The starting design is an 81-residue minibinder with three helices, modelled against a RING-type E3 ubiquitin transferase from a flowering plant.

Target sequence: MENRTGLTYMNRKLSGLTVTDDSSSAFSDCNSDRSGEFPPSSSENRRLFLSRAAENPDDLIRYLVSHLDSSSSSVDEQKQAAMEIRLLTKDKPENRIKLARAGAIKPLISLVSSSDAQLQEHGVTAVLNLSLCDENKELIASSGAIKPLVRALKSGTPTAKENAACALLRLSQIEDNKIAIGRSGAIPHLVSLLETGGFRGKKDAATALYSLCSAKENKTRAVEAGVVKPLVELMADFDSNMVDKAAYVMNLLMSAAEAKPAVVEEGGVPVLVEIVEVGTQRQKEMGVSILLQLCEESVVYRTMVAREGAIAPVVALSQSSKSRAKLKAEALIEILRRPRQQQQQQQLDCNRI

Starting design: SDEDEEIEKQGEDLFNALDFMELDIDDDDKDFAAVFNSFKDYAASLIDSGKATLEILKIFNEMMKELLKILDELQHKKRQQ

Modelled complex:
Amino acid sequence: MENRTGLTYMNRKLSGLTVTDDSSSAFSDCNSDRSGEFPPSSSENRRLFLSRAAENPDDLIRYLVSHLDSSSSSVDEQKQAAMEIRLLTKDKPENRIKLARAGAIKPLISLVSSSDAQLQEHGVTAVLNLSLCDENKELIASSGAIKPLVRALKSGTPTAKENAACALLRLSQIEDNKIAIGRSGAIPHLVSLLETGGFRGKKDAATALYSLCSAKENKTRAVEAGVVKPLVELMADFDSNMVDKAAYVMNLLMSAAEAKPAVVEEGGVPVLVEIVEVGTQRQKEMGVSILLQLCEESVVYRTMVAREGAIAPVVALSQSSKSRAKLKAEALIEILRRPRQQQQQQQLDCNRI
Amino acid sequence: SDEDEEIEKQGEDLFNALDFMELDIDDDDKDFAAVFNSFKDYAASLIDSGKATLEILKIFNEMMKELLKILDELQHKKRQQ
Repeated sequence: MENRTGLTYMNRKLSGLTVTDDSSSAFSDCNSDRSGEFPPSSSENRRLFLSRAAENPDDLIRYLVSHLDSSSSSVDEQKQAAMEIRLLTKDKPENRIKLARAGAIKPLISLVSSSDAQLQEHGVTAVLNLSLCDENKELIASSGAIKPLVRALKSGTPTAKENAACALLRLSQIEDNKIAIGRSGAIPHLVSLLETGGFRGKKDAATALYSLCSAKENKTRAVEAGVVKPLVELMADFDSNMVDKAAYVMNLLMSAAEAKPAVVEEGGVPVLVEIVEVGTQRQKEMGVSILLQLCEESVVYRTMVAREGAIAPVVALSQSSKSRAKLKAEALIEILRRPRQQQQQQQLDCNRI
Repeated sequence: SDEDEEIEKQGEDLFNALDFMELDIDDDDKDFAAVFNSFKDYAASLIDSGKATLEILKIFNEMMKELLKILDELQHKKRQQ
């Protein structure tokens, strides 16, 4: 039973949206030929470097990788090489593979561990760029990148923290790396970035946490690291532009038993009811999904959610709904009425005696 | 079977990842958003019908992996370095 029309349509649409069809190489970009004016000695080295690149592209890559090594290059030379590698690998997927095959990964991980904040930032960003290539993800992790990235996430510059979160997100797209990242102590520092970071940092932390917490053991680690508090705070801040992401992360965590009492303790019930009442359609759907999971196995939480006034806005959602949201809303309404039904039945049973 | 449960779990994880990433699609990416929304509607229809075979689920999982790669690259190109 093949749905040939739908598959053909999706394949055609996907092919039209491929952003990786740029056939130009980094060597063409390097050959854009900036004038070779002759400034101080560091600019002279860059000019000689660009001339060498124009003659042999593989020599450029080998030259850059060799200049990442602290035993043979000054800090300024390492910074220049790391900056050029960031440029070559940011938008050119083919260069991400070439730099990895030329042996760039281990030297770049050494930069992530550097005590020089700018070298660390360059190393983190270069590792992030390389991690977008699926072939590189396993090699980056097996070369020991996770612990240095977690240290950069903990104590780096704001930019290094954000880019370390993104690098860890990209590595976590391999299931075994999700487990290794969770066991590395990353999650408490992602929770810290979610709580105290700027908007970009909060977004990066939420995205990394969402990916890591698809693994069950990482859900427990996130709740134990205190993630529910900043999630509830972000869901309560309708001007934050983070309500949706925070709700998505919270919804994912609800399958961990520890998340339910944490949501209640952090004042999440009033916040979730307000989301169902006044949120966007997507936000209302997530709010109902979270409340449904909270209430499925707890008479106490059903009573609490009903007392907060959830029934009226959930009924309104069920009447305005797309198919999926309607079903969840109806399920939640039924569950919320059980305590009243049970109380009525208990009262009837007592009267019969 | 164990293989069937793994394929279904992978599909749920991929769909959830795509659904989360949709939160970051903006007006500049409207062509991608249109294709992505059509894919979501089609996948949901097949899942809701209960008629998706294991082979269809494998095809959808591969399509979702490709969509994730495209979306990752789009977001990365917007990122300042």

The binder's first helix sets Phe20 among the target's Tyr210, Lys245 and Tyr248. Its second and third helices meet the target's N-terminal helix around Leu7, Met10 and Leu14. The end of the third helix and the tail then run across a more polar target surface, including Lys90, Asn129 and Asp204.

Every structure and outcome here comes from computer prediction, with nothing measured in a lab. Each trial makes one swap in the working design, meaning the best version so far.

## Trial 1: Phe39Asn

With Phe39Asn in the second helix, the design is expected to be a weaker binder. Both side chains touch the target's Met10, but a small polar amide is probably a poorer partner for methionine than a broad aromatic ring. Nearby, the binder's Tyr42 also loses its hydrogen bond to the backbone of target Asn3. Phe39 stays.

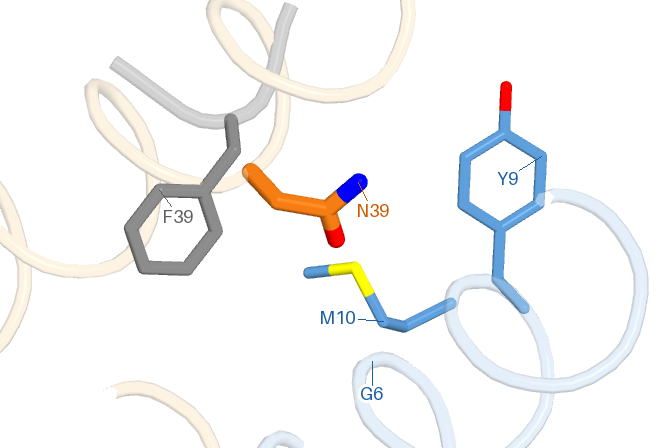
Phe39Asn, with the old side chain in gray, the new one in orange, and the target's Gly6, Tyr9 and Met10 in blue. Each close-up shows one of several predicted models, with close polar atoms joined by dashes; some don't hold up in repeat predictions, and the text doesn't count them.

## Trial 2: Arg79Tyr

Arg79Tyr, in the tail, is expected to make a far weaker binder. Arginine forms a salt bridge with the target's Asp204 and hydrogen bonds to its Asn163 and Lys90. Tyrosine keeps only a contact with target Arg200. Although the swap removes a positive charge from beside that arginine, losing the polar network seems to matter much more, and Arg79 remains.

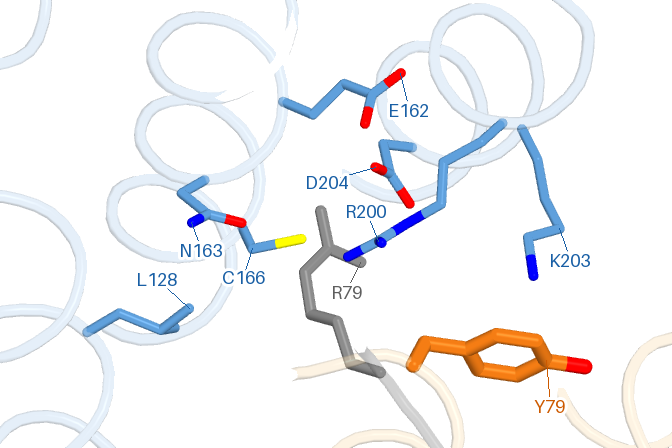
Arg79Tyr among the target's Asn163, Arg200 and Asp204.

## Trial 3: Ala17Trp

The variant with Ala17Trp in the first helix is expected to be a stronger binder. Alanine only grazes the target's Tyr210. Tryptophan spreads across target residues Leu169, Gln173, Thr207, Tyr210 and Ser211, and hydrogen bonds to Gln173. The likely benefit is that its large ring system covers surface a methyl group cannot reach. Trp17 joins the working design.

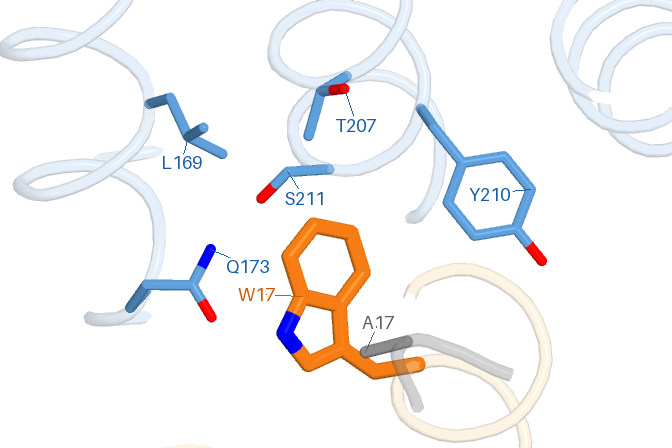
Ala17Trp with the target's Leu169, Gln173, Thr207, Tyr210 and Ser211.

## Trial 4: Glu73Asp

A weaker binder is expected from Glu73Asp in the third helix. Glutamate makes a salt bridge with the target's Arg96, despite lying near its negatively charged Asp91. Aspartate has the same charge but is one carbon shorter, and it hardly reaches Arg96. Length appears to matter here, so the working design keeps Glu73.

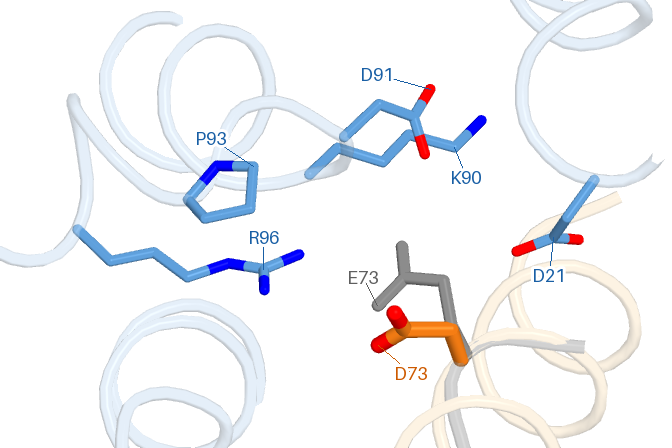
Glu73Asp near the target's Asp91, Pro93 and Arg96.

## Trial 5: Ile59Val

Ile59Val, also in the third helix, leaves the expected binding about the same. Isoleucine rests against the target's Leu7, and so does valine. Either branched hydrophobic side chain seems adequate for this contact. With no gain, the swap is not carried forward.

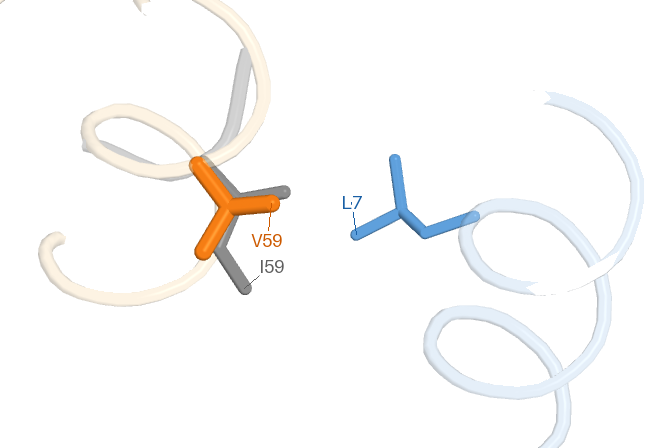
Ile59Val beside the target's Leu7.

## Trial 6: Ile56Val

One helical turn earlier, Ile56Val is expected to give an equally strong binder. Isoleucine skims the target's Leu7, while valine brushes its Asn3. Such light contact may explain why losing a methyl group matters so little. Ile56 is retained.

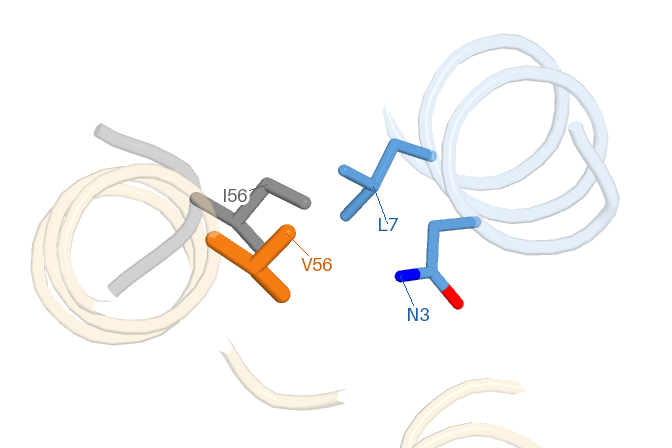
Ile56Val with the target's Asn3 and Leu7.

## Trial 7: Phe15Leu

After Phe15Leu in the first helix, the design is expected to be a stronger binder. Phenylalanine has no consistent contact with the target, whereas leucine lies against target Arg324. Salt bridges also appear from binder Glu12 to target Lys328 and from binder Asp48 to Arg324.

In exchange, the binder's Trp17 loses touch with target Leu169 and Thr207, and its Leu23 with target Tyr248. The smaller side chain may let the binder settle differently, so the benefit need not come from leucine's own contact. Leu15 is carried forward alongside Trp17.

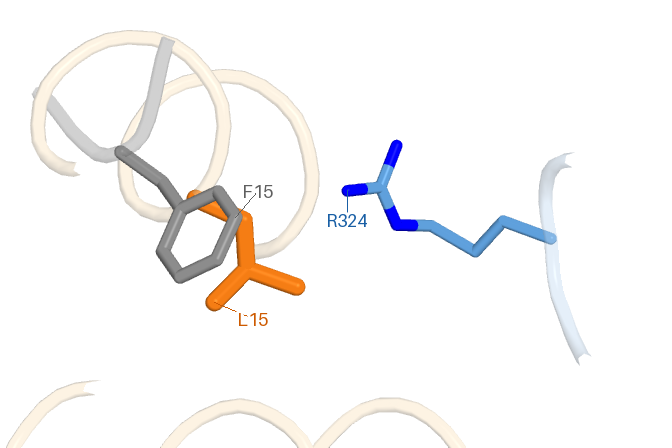
Phe15Leu beside the target's Arg324, with the old binder laid onto the new pose.

## Trial 8: Gln75Asp

Gln75Asp in the third helix is expected to make neither a stronger nor a weaker binder. Glutamine has no lasting partner on the target, while aspartate forms salt bridges with target Arg170 and Arg200. However, the binder's tail loses hydrogen bonds to target Asn163 and Arg86, and its Leu15 leaves target Arg324. These changes may cancel out, and Gln75 stays.

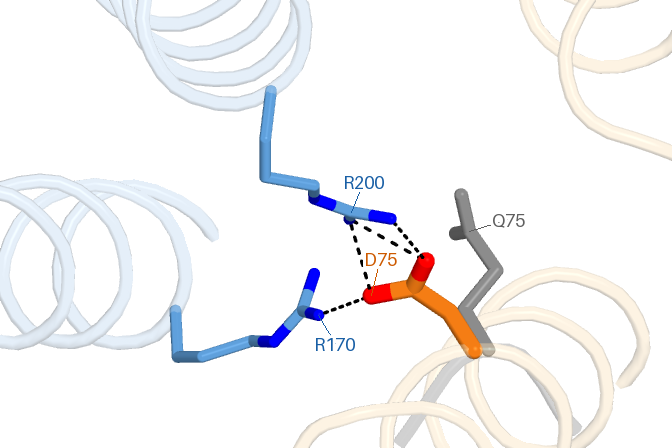
Gln75Asp with the target's Arg170 and Arg200.

## Trial 9: Gln81Tyr

At the binder's C-terminus, Gln81Tyr brings no clear change in expected binding. Glutamine hydrogen bonds to the target's Asn129 and, through its backbone, to target Arg86. Tyrosine gives up those bonds but still touches target Lys90 and Thr125, adding Leu128, Asn163 and Arg200. It looks like an even trade of hydrogen bonding for packing, and the swap is set aside.

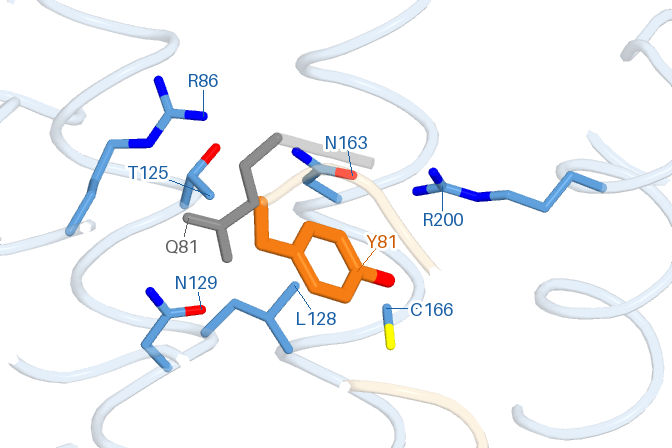
Gln81Tyr among the target's Arg86, Thr125, Leu128, Asn129 and Arg200.

## Trial 10: Leu23Phe

The Leu23Phe variant, altered in the first helix, is expected to be a comparable binder. Leucine sits against the target's Asp244 and Lys245, and phenylalanine extends that footprint to Tyr248 and Arg282. Elsewhere, binder Leu15 loses its contact with target Arg324. There seems to be room for a ring here but no net reward, so Leu23 remains.

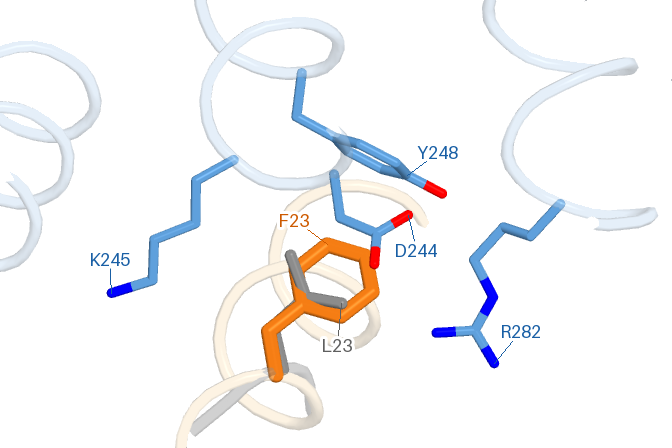
Leu23Phe with the target's Asp244, Lys245, Tyr248 and Arg282.

## Trial 11: Glu22His

Expected binding holds roughly steady with Glu22His in the first helix. Glutamate forms a salt bridge with the target's Arg282, which histidine only just meets. The bridge may contribute little, as is common when water competes for charged groups. The working design is unchanged.

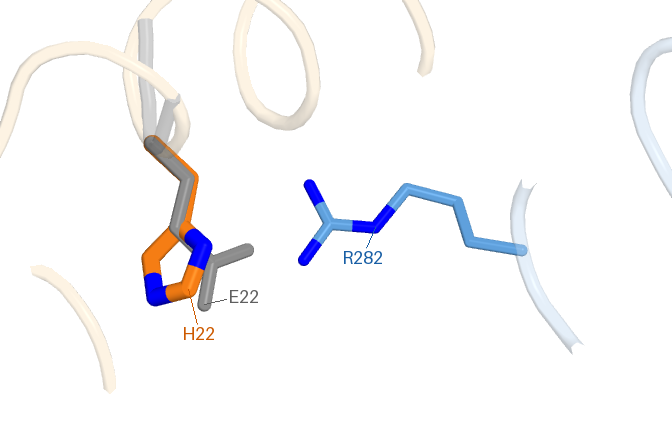
Glu22His beside the target's Arg282.

## Trial 12: Phe20Asp

A far weaker binder is expected from Phe20Asp in the first helix. Phenylalanine nestles among the target's Thr207, Tyr210, Lys245 and Tyr248. Aspartate still touches Tyr210 and gains a salt bridge to Lys245, but the remaining packing goes, as does the hydrogen bond from binder Asp19 to Tyr248. A short, charged group probably cannot replace a ring on this aromatic surface. Phe20 stays.

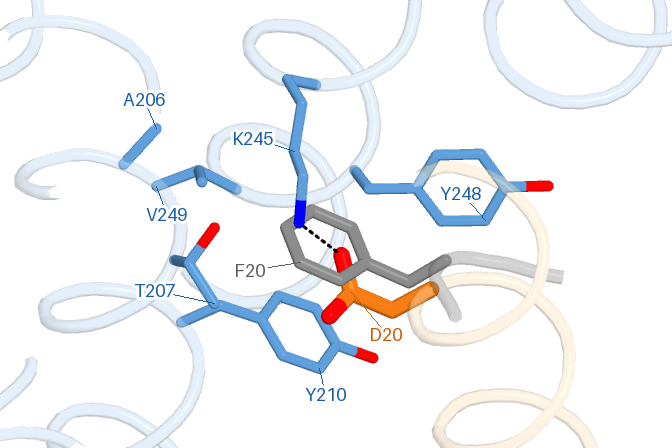
Phe20Asp among the target's Thr207, Tyr210, Lys245 and Tyr248.

## Trial 13: Phe20Glu

Phe20Glu puts a longer acid at the same position, and the result is also expected to be a far weaker binder. Glutamate reaches both Tyr210 and Tyr248 on the target and pairs with Lys245, though it misses the ring's contact with Thr207. Binder Asp19 again loses its hydrogen bond. Since extra reach is no rescue, the site appears to need nonpolar bulk, and the working design keeps its phenylalanine.

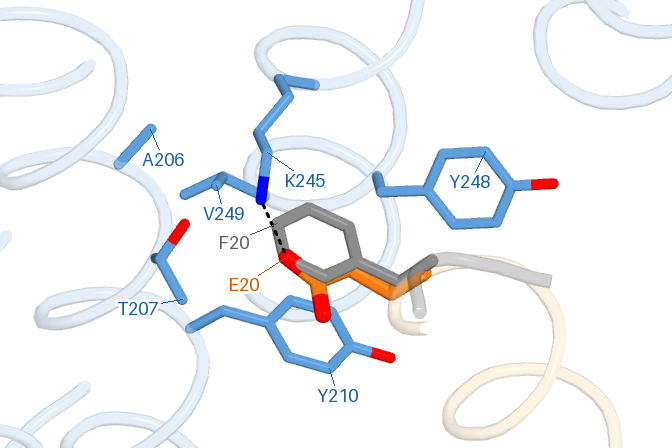
Phe20Glu with the target's Thr207, Tyr210, Lys245 and Tyr248.

## Trial 14: Asp72Lys

Reversing a charge in the third helix with Asp72Lys is expected to give a weaker binder. Aspartate makes a salt bridge with the target's Arg170 and a hydrogen bond with its Gln173. Lysine loses both and leans on target Leu169 instead. A positive side chain is probably a poor match for a spot facing arginine, so Asp72 is retained.

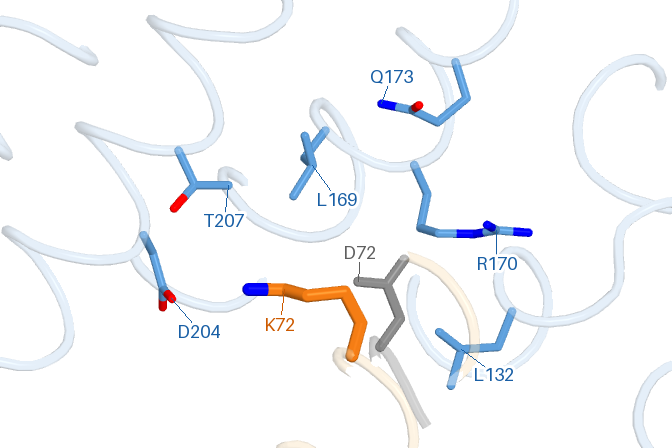
Asp72Lys near the target's Leu169, Arg170 and Gln173.

## Trial 15: Lys77Glu

With Lys77Glu at the end of the third helix, the design is expected to be about as strong a binder as before. Lysine forms a salt bridge with Asp21 in a target loop. Glutamate loses it, but its backbone hydrogen bonds to target Lys90. The bridge may be dispensable, or the new bond may offset it. Lys77 stays.

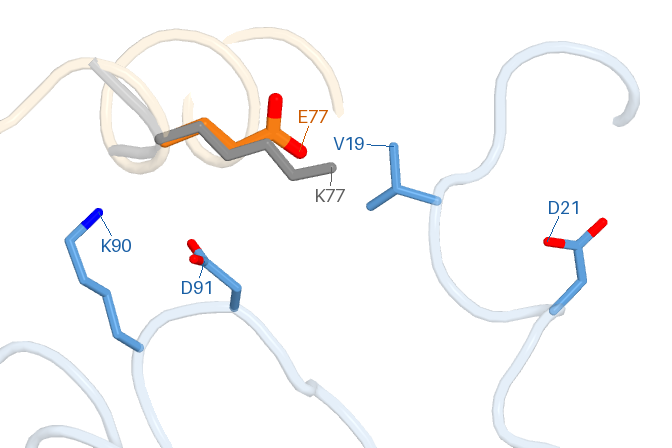
Lys77Glu with the target's Val19, Asp21, Lys90 and Asp91.

## The best design and what the target favors

The best design of the series carries Ala17Trp and Phe15Leu. Its interface is predicted with confidence, and it is expected to be a far stronger binder than the starting design.

Final design: SDEDEEIEKQGEDLLNWLDFMELDIDDDDKDFAAVFNSFKDYAASLIDSGKATLEILKIFNEMMKELLKILDELQHKKRQQ

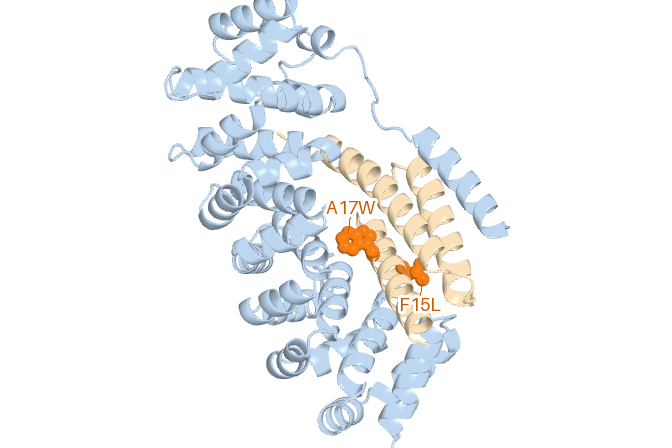
The whole final complex, with the target in pale blue, the binder in pale orange, and the binder's Leu15 and Trp17 side chains as orange spheres.

The predictions favor large aromatic side chains at binder positions 17 and 20, covering the target surface around Tyr210 and Tyr248. They prefer leucine to phenylalanine at position 15, near target Arg324. Along the target's N-terminal helix they favor a hydrophobic face, with phenylalanine over asparagine at binder position 39 and either isoleucine or valine at 56 and 59.

On the polar surface, they favor side chains with matching charge and enough reach: binder Asp72 for target Arg170, binder Glu73 for target Arg96, and binder Arg79 for target Asp204. Binder positions 22, 23, 75, 77 and 81 tolerate the swaps tried, so an added contact or salt bridge does not by itself mean stronger predicted binding. The changes to avoid most are an acid at position 20 and tyrosine in place of arginine at 79, followed by a small polar residue at 39, a positive charge at 72 and a shortened acid at 73.